Any binder for this site on the Peptidase M15A C-terminal domain-containing protein from Synergistaceae has to cover exposed nonpolar surface while accommodating charges of both signs. The site is mostly helical, with leucine, alanine and methionine lying among acidic and basic side chains that are costly to strip of water unless they find a partner.

The target sequence is: MADLRRFKCRCCGECRMDPRYLKLFDALEDRWGPLRVTSGYRCQRHNRAVGGVAHSLHTKGLAADVACVKARQPELGEMAKALGFNQVVLYPMRGFVHLGVKT

The starting nanobody is: QVQLQESGGGLVQPGGSLRLSCAASGRISSSSIMSWFRQAPGKEREFVAVADSRRSTTFYADSVQGRFTVSRDDAKNTVYLQMNSLKPEDTAVYYCAILGMSSSSSFSIYWGQGTQVTVSA

This is the structural model for those sequences.
């Protein structure tokens, strides 16, 4: 079971993560190993403050950014896609991967 | 080395049912993940369903939730996809995939050859 505290919005502390997303995130961690969540749920105010797009999956609890060194990002991305993440974006220069589920 | 063989595709009317099978040859870890994908003409391959062996956990794409059921028979190294209430938009080549862990820093994804499912009046 994922530790929900790591998904809390940094500005308000709310954690409105979709339970189906969390189930998929657990499956990823079971195979990949522990992931450090750098951004989970974002309230609308925080999403705007960090330059997020309107209707970001982070505001719906359907995405998380996880720390990942550049060299490992392609592997993490491919594993995530195989498990059912369908919005996977690599940020090699920023050291994280965006893991989302578009419904 | 794992080889996958899908079967059970075919032509069916809207509202009908099909059961796909995917038999794996070679060693399959009890921790492996077995999943189904599909690819319609002109579209990218998309996720359909996954069966995680732990606690018989399954996950489905929203487009098939409530209509498709994934299951596995570990004794036969086989994963199944029961497809009910089929719609024309379910028309695609269906692929099974197995995520196999090989070492601490690597994994392999094994794909089947695909089986055609066609849903038309």
């Amino acid at each position: 079971m994922a530790d929900l505290r790591r998904f809390k919005c940094r500005c308000c502390g709310e954690c409105r993560m979709d339970p189906r997303y969390l189930k998929l995130f657990d499956a990823l961690e079971d195979r990949w190993g522990p992931l450090r969540v750098t951004s989970g749920y974002r309230c609308q105010r925080h999403n705007r403050a960090v330059g997020g797009v309107a209707h970001s999956l982070h505001t719906k609890g359907l995405a998380a950014d996880v720390a990942c060194v550049k060299a490992r990002q392609p592997e993490l991305g491919e594993m995530a896609k195989a498990l059912g993440f369908n919005q996977v974006v690599l940020y090699p220069m920023r050291g994280f991967v965006h893991l989302g589920v578009k419904t | 080395q794992v080889q996958l063989q899908e079967s059970g595709g075919g032509l069916v009317q809207p509202g009908g049912s099909l059961r796909l099978s995917c038999a794996a040859s070679g060693r399959i870890s009890s921790s492996s993940i077995m999943s189904w994908f599909r690819q319609a003409p002109g579209k990218e391959r998309e996720f359909v369903a996954v069966a995680d062996s732990r606690r018989s956990t399954t996950f489905y794409a929203d487009s098939v939730q409530g209509r498709f059921t994934v299951s596995r028979d570990d004794a036969k190294n086989t994963v199944y996809l029961q497809m009910n209430s089929l719609k024309p938009e379910d028309t695609a080549v269906y692929y099974c995939a197995i995520l196999g862990m090989s070492s601490s820093s690597s994994f392999s994804i094994y794909w089947g050859q695909g089986t055609q499912v066609t849903v038309s009046a």

Every structure and every effect on binding here comes from computation, not experiment. Numbering is sequential along each chain rather than by an antibody scheme, and swaps are always in the binder.

At the outset, the binder's I33, F37, F47, L99, M101, F107 and I109 gather around the target's M79, A82 and L83, while CDR2's F59 rests on target R20 and L24. Binder D52, R54 and D62 form salt bridges with target R31, D30 and R20, respectively. This design is the first incumbent, the best so far, on which each variant is built and against which it is judged.

The S105N+I109S variant is predicted to associate less readily than the incumbent. In CDR3, S105 only grazes target R72 and E75, and I109 lies against target A82; neither replacement holds a contact. Binder M101 also leaves target M79. Lost nonpolar cover is a plausible cause, though the two swaps cannot be separated.

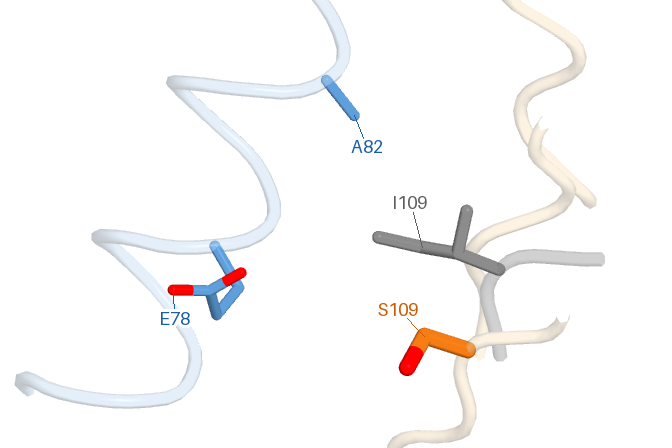
I109S beside target E78 and A82, with the old side chain gray, the new one orange and target residues blue. Dashes in these pictures mark polar contacts in a single prediction; a bond that most other predictions lack is treated as absent in the text.

If T57R is introduced, binding is expected to improve greatly. The CDR2 threonine has no lasting contact, whereas arginine reaches across target A27 and forms a salt bridge with D30. Its hydrocarbon stem and charged tip seem well matched to an alanine next to an acid. Elsewhere, some packing is lost, but binder S32 gains a backbone hydrogen bond to target R31, and binder I33 and V50 settle onto target A82 and L83. This variant becomes the incumbent.

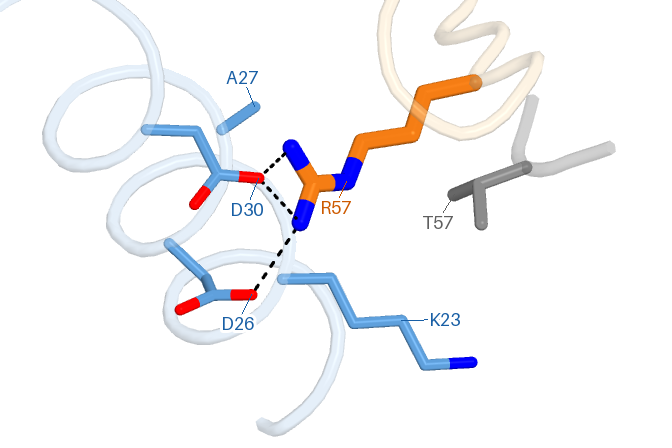
T57R with target K23, D26, A27 and D30.

Modelled binding after S32A+R57W is far worse than the incumbent's. Tryptophan finds nonpolar company in target L24 and A27 but gives up the salt bridge to D30, and CDR1 position 32 loses its backbone hydrogen bond to target R31. The new packing apparently cannot repay those polar losses.

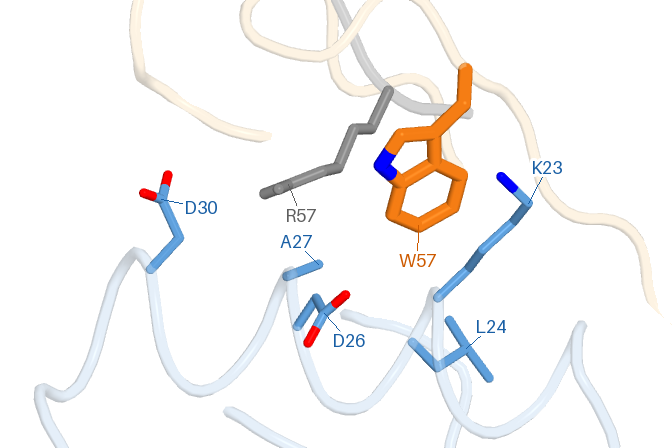
R57W with target K23, L24, D26, A27 and D30.

The D52Q+R54Q variant is computed to associate far less readily. In CDR2, Q52 still touches target L83 but has no salt bridge to R31, and Q54 lacks the arginine's hydrogen bond to the backbone of target D30. Binder S32 and S53 lose their hydrogen bonds to target R31 too, suggesting that the whole network around that arginine loosens.

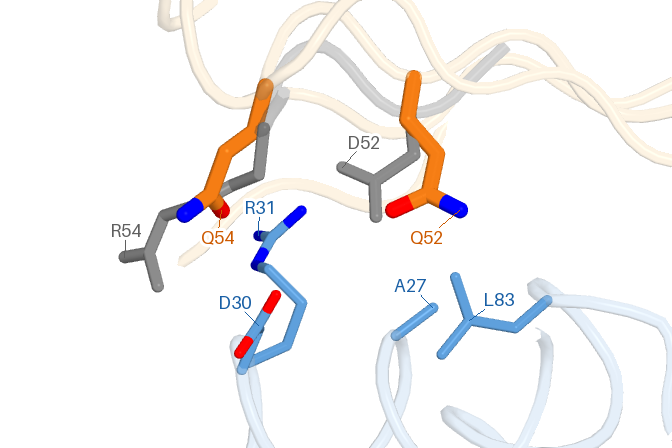
D52Q+R54Q with target A27, D30, R31 and L83.

With S35F+F59V, binding is expected to weaken sharply. In the incumbent, CDR1's S35 hydrogen-bonds to the backbone of target A82, and binder F59 spans target K23, L24 and A27. The variant cannot be placed reliably, so crowding at 35 and a gap at 59 are only conjectures.

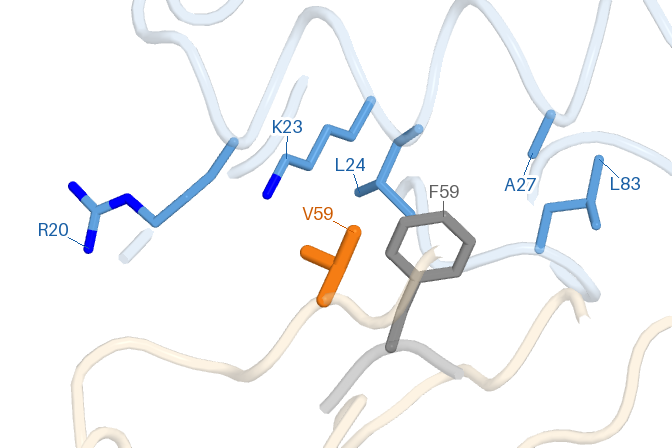
F59V with target R20, K23, L24, A27 and L83.

Predicted binding after D52E is worse than the incumbent's. Glutamate keeps the salt bridge to target R31 but loses aspartate's contact with L83, and binder R54 stops leaning on target R31. A new bridge from binder R55 to target D26 does not make up the difference. Since the charge is unchanged, the extra methylene probably spoils the fit.

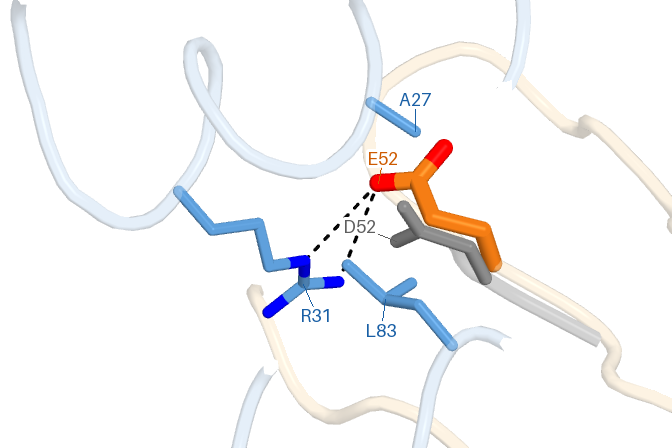
D52E with target A27, R31 and L83.

The D52S+L99T variant is predicted to associate far less readily. It removes both the acid that pairs with target R31 and the CDR3 leucine covering target M79 and A82. Either loss could matter, and there is no trustworthy model of what the replacements do.

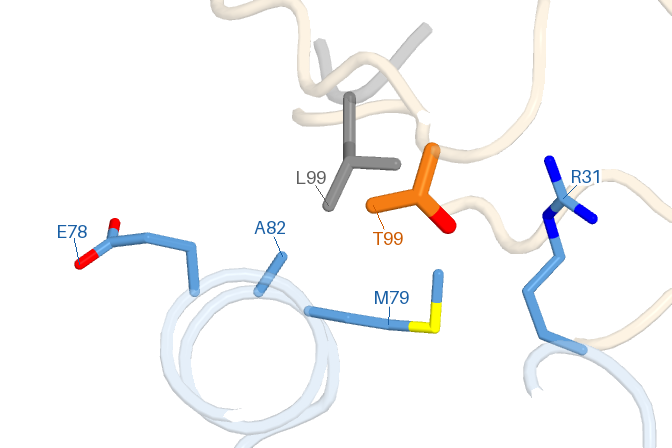
L99T with target R31, E78, M79 and A82.

If F59Y+I109V is introduced, computed binding falls steeply. Both swaps look mild: one adds a hydroxyl to the ring lying on target K23, L24 and A27, and the other trims a side chain that now only brushes target E78. No dependable complex emerges, and the contacts do not explain so large a drop.

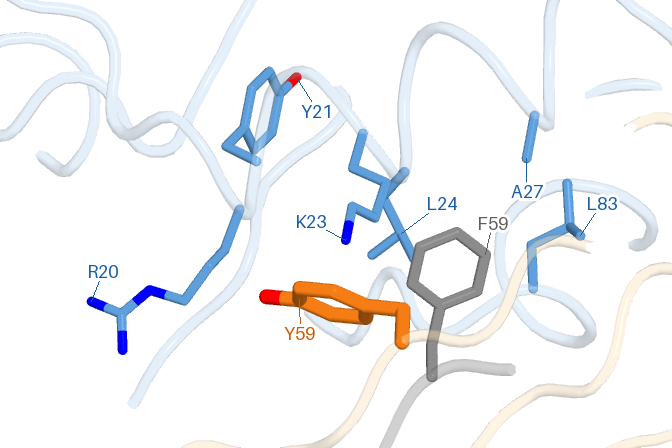
F59Y with target R20, Y21, K23, L24, A27 and L83.

Modelled binding after R54G+L99G is on par with that of the incumbent, which stays. The glycines abandon R54's contacts with target D30 and R31 and L99's with target M79 and A82. However, binder F107 and I109 both pick up A82, which may compensate, as may removing a positive charge beside target R31.

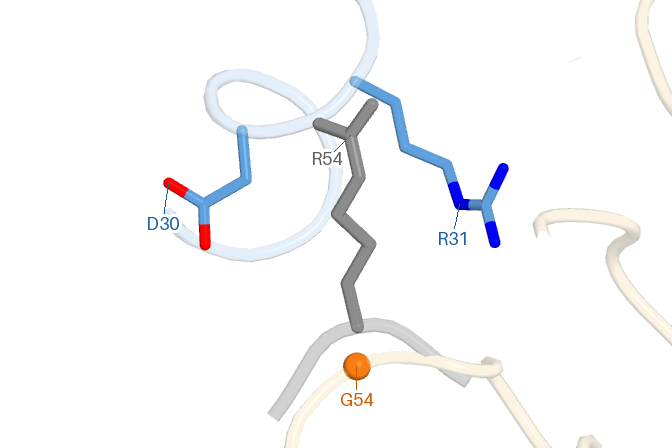
R54G with target D30 and R31.

The R57N+I109D variant is expected to associate far less readily. Asparagine lacks the reach and charge that R57 brings to target A27 and D30, and aspartate at 109 would put an acid near target E78. Both explanations are inferred from the incumbent, because the variant's placement is uncertain.

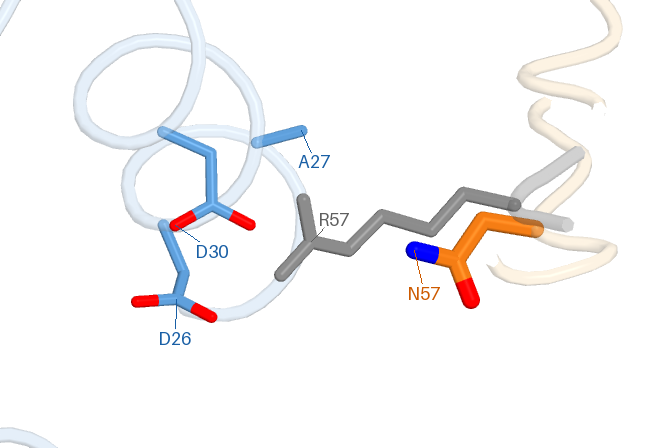
R57N, laid onto the earlier design's pose, with target D26, A27 and D30.

If S31M+S53Y is introduced, binding is predicted to weaken greatly. Both binder serines hydrogen-bond to target R31 in the incumbent, S31 through its backbone. Two bulky replacements might crowd that arginine, but the modelled complex is too doubtful to show whether they do.

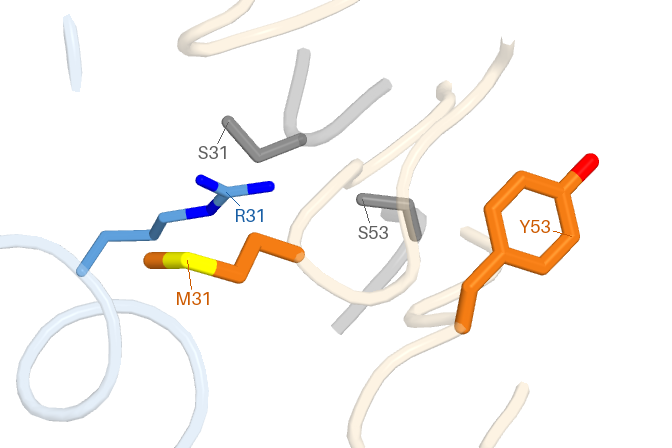
S31M+S53Y with target R31.

Predicted binding after S106R+I109M is better than the incumbent's. In CDR3, S106 merely skims target E75, while arginine lies against it, bringing a complementary charge. Methionine reaches target A82, where isoleucine only brushes E78, and binder L99 gains contact with target E78. The loop appears to grip this helix more fully, and both swaps pass into the new incumbent with the credit undivided.

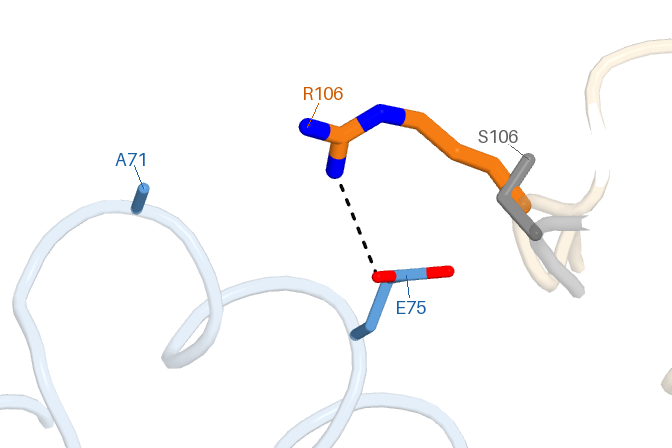
S106R with target A71 and E75.

The S31D+R54Y variant is computed to associate about as readily as the incumbent, so it is set aside. In CDR1, the binder's D31 makes a backbone hydrogen bond to the target's R31, just as serine does. Tyrosine stays against target D30 but loses the hydrogen bond to its backbone, along with arginine's like-charge contact with target R31. Those effects may cancel.

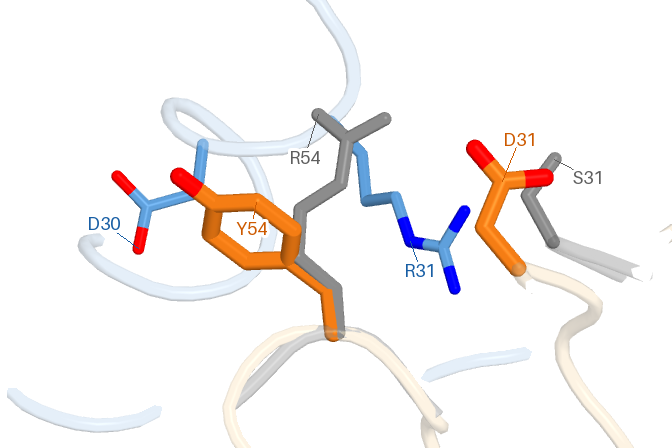
S31D+R54Y with target D30 and R31.

With I33F, binding is expected to weaken. The CDR1 isoleucine nestles among target R31, A82 and L83. Phenylalanine keeps R31 and L83 but trades A82 for M79, while binder D52 leaves target L83 and binder S53 loses its hydrogen bond to target R31. The larger ring probably pushes its neighbours out of position, despite suiting the nonpolar surface.

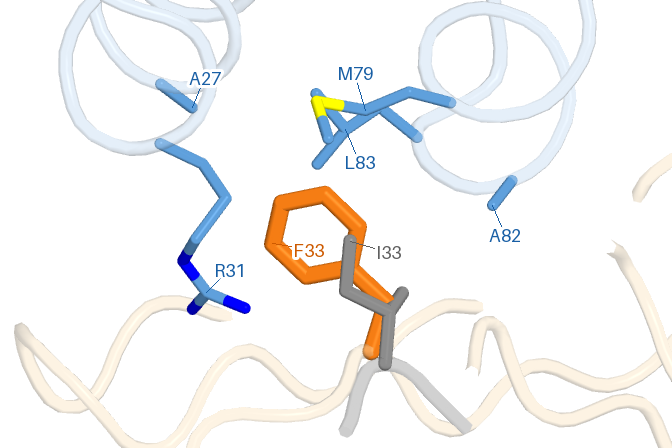
I33F with target A27, R31, M79, A82 and L83.

Modelled binding after S31D+M109H is better than the incumbent's. This time binder D31 forms a salt bridge with target R31 in place of the backbone hydrogen bond. Histidine gives up methionine's contact with target A82 and hydrogen-bonds to E78, while binder M101 and F107 gain packing against target M79 and E78. Because S31D brings no gain alongside R54Y, it is tempting to credit the histidine, but the aspartate behaves differently here and neither swap is tested alone. Both enter the new incumbent.

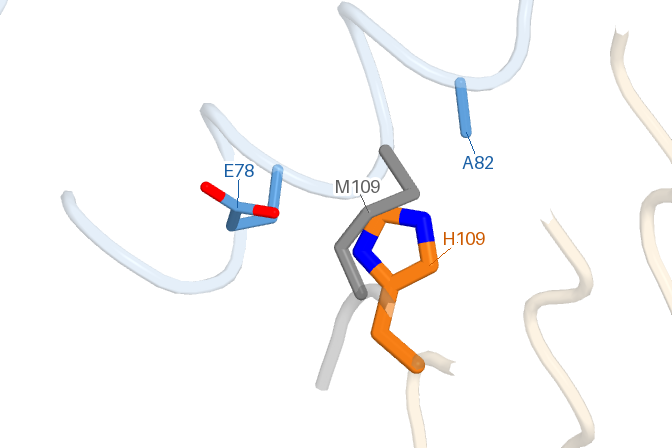
M109H with target E78 and A82.

The I33V variant is predicted to associate about as readily as the incumbent, which keeps its isoleucine. Valine touches the same target residues, R31, A82 and L83, with one carbon fewer. Taken with the phenylalanine result, this suggests that a compact, branched side chain is what fits here.

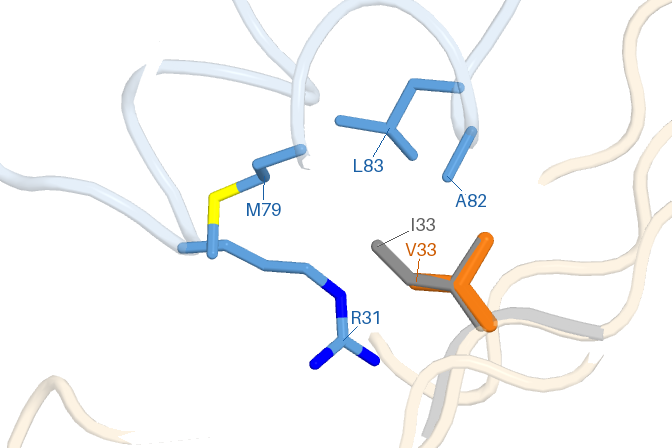
I33V with target R31, M79, A82 and L83.

If R57Y+F107N is introduced, computed binding weakens. Tyrosine rests on target K23 and A27 but cannot replace the salt bridge to D30. Asparagine hydrogen-bonds to target E75, where phenylalanine covers E75, E78 and M79. Binder R106 also loses its salt bridge to target E75, and H109 its hydrogen bond to target E78, so the damage may lie in both CDR2 and CDR3.

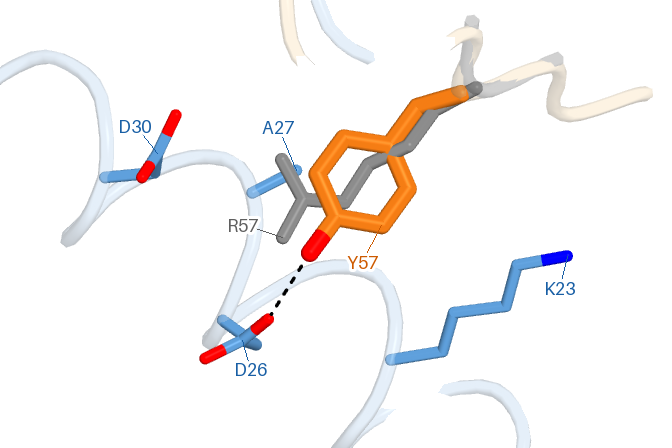
R57Y with target K23, D26, A27 and D30.

Predicted binding after S32P+R54K is worse than the incumbent's. Proline, which restricts the main chain and has no amide hydrogen, loses serine's backbone hydrogen bond to target R31. Lysine lies against target D30 and R31 without arginine's hydrogen bond to the D30 backbone, and binder S53 releases target R31. Since other replacements at 54 appear in variants that hold level, proline is the likelier cause, though this pair cannot establish it.

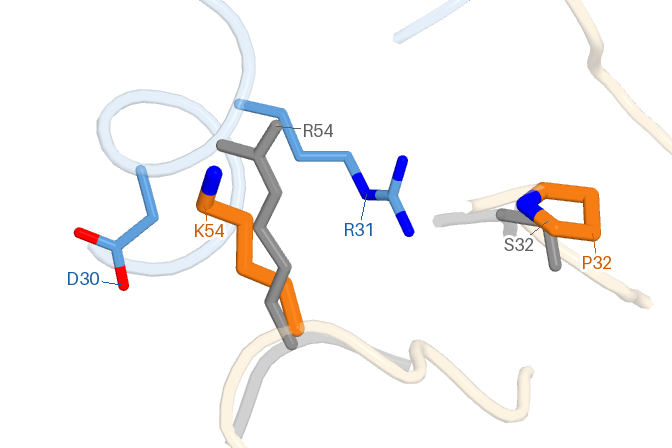
S32P+R54K with target D30 and R31.

The best design overall is therefore the incumbent left by S31D+M109H. It differs from the starting nanobody by S31D+T57R+S106R+I109H, is predicted to bind far better, and has a confidently modelled interface.

Its sequence is: QVQLQESGGGLVQPGGSLRLSCAASGRISSDSIMSWFRQAPGKEREFVAVADSRRSRTFYADSVQGRFTVSRDDAKNTVYLQMNSLKPEDTAVYYCAILGMSSSSRFSHYWGQGTQVTVSA

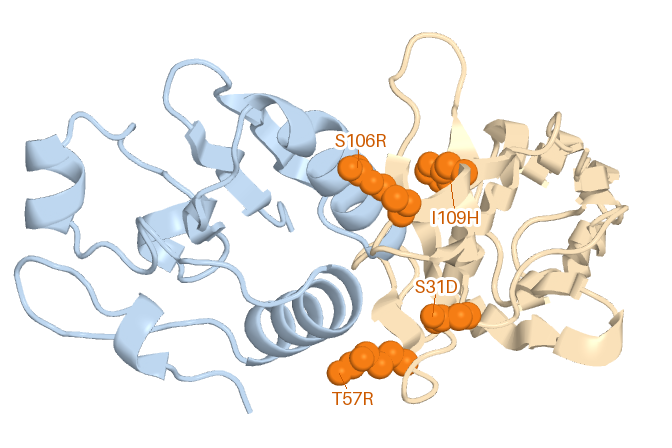
The whole final complex, with the target pale blue, the binder pale orange and the side chains that differ from the start as orange spheres.

The predictions favor a binder that covers the target's nonpolar patches and pairs with the charges at their edges. The clearest preference is for arginine at binder position 57, long enough to cross target A27 and reach D30; every variant that replaces it fares worse, though always with a second swap. Target R31 is best served by a close-fitting network: aspartate rather than glutamate at 52, small hydrogen-bonding serines at 32 and 53, and, in the best design, another aspartate at 31. Position 54 appears more forgiving.

For nonpolar cover, the models favor isoleucine or valine at binder position 33 against target A82 and L83, and retain phenylalanine at 59 over target L24 and A27 and at 107 over target M79. Beside that last ring, binder R106 and H109 supply partners for target E75 and E78. The changes to avoid, with the caution that most appear only in pairs, are removing the charge at 52 or 57, adding a ring at 33, 35 or 53, putting proline at 32, replacing the phenylalanine at 59 or 107, and placing serine or aspartate at 109.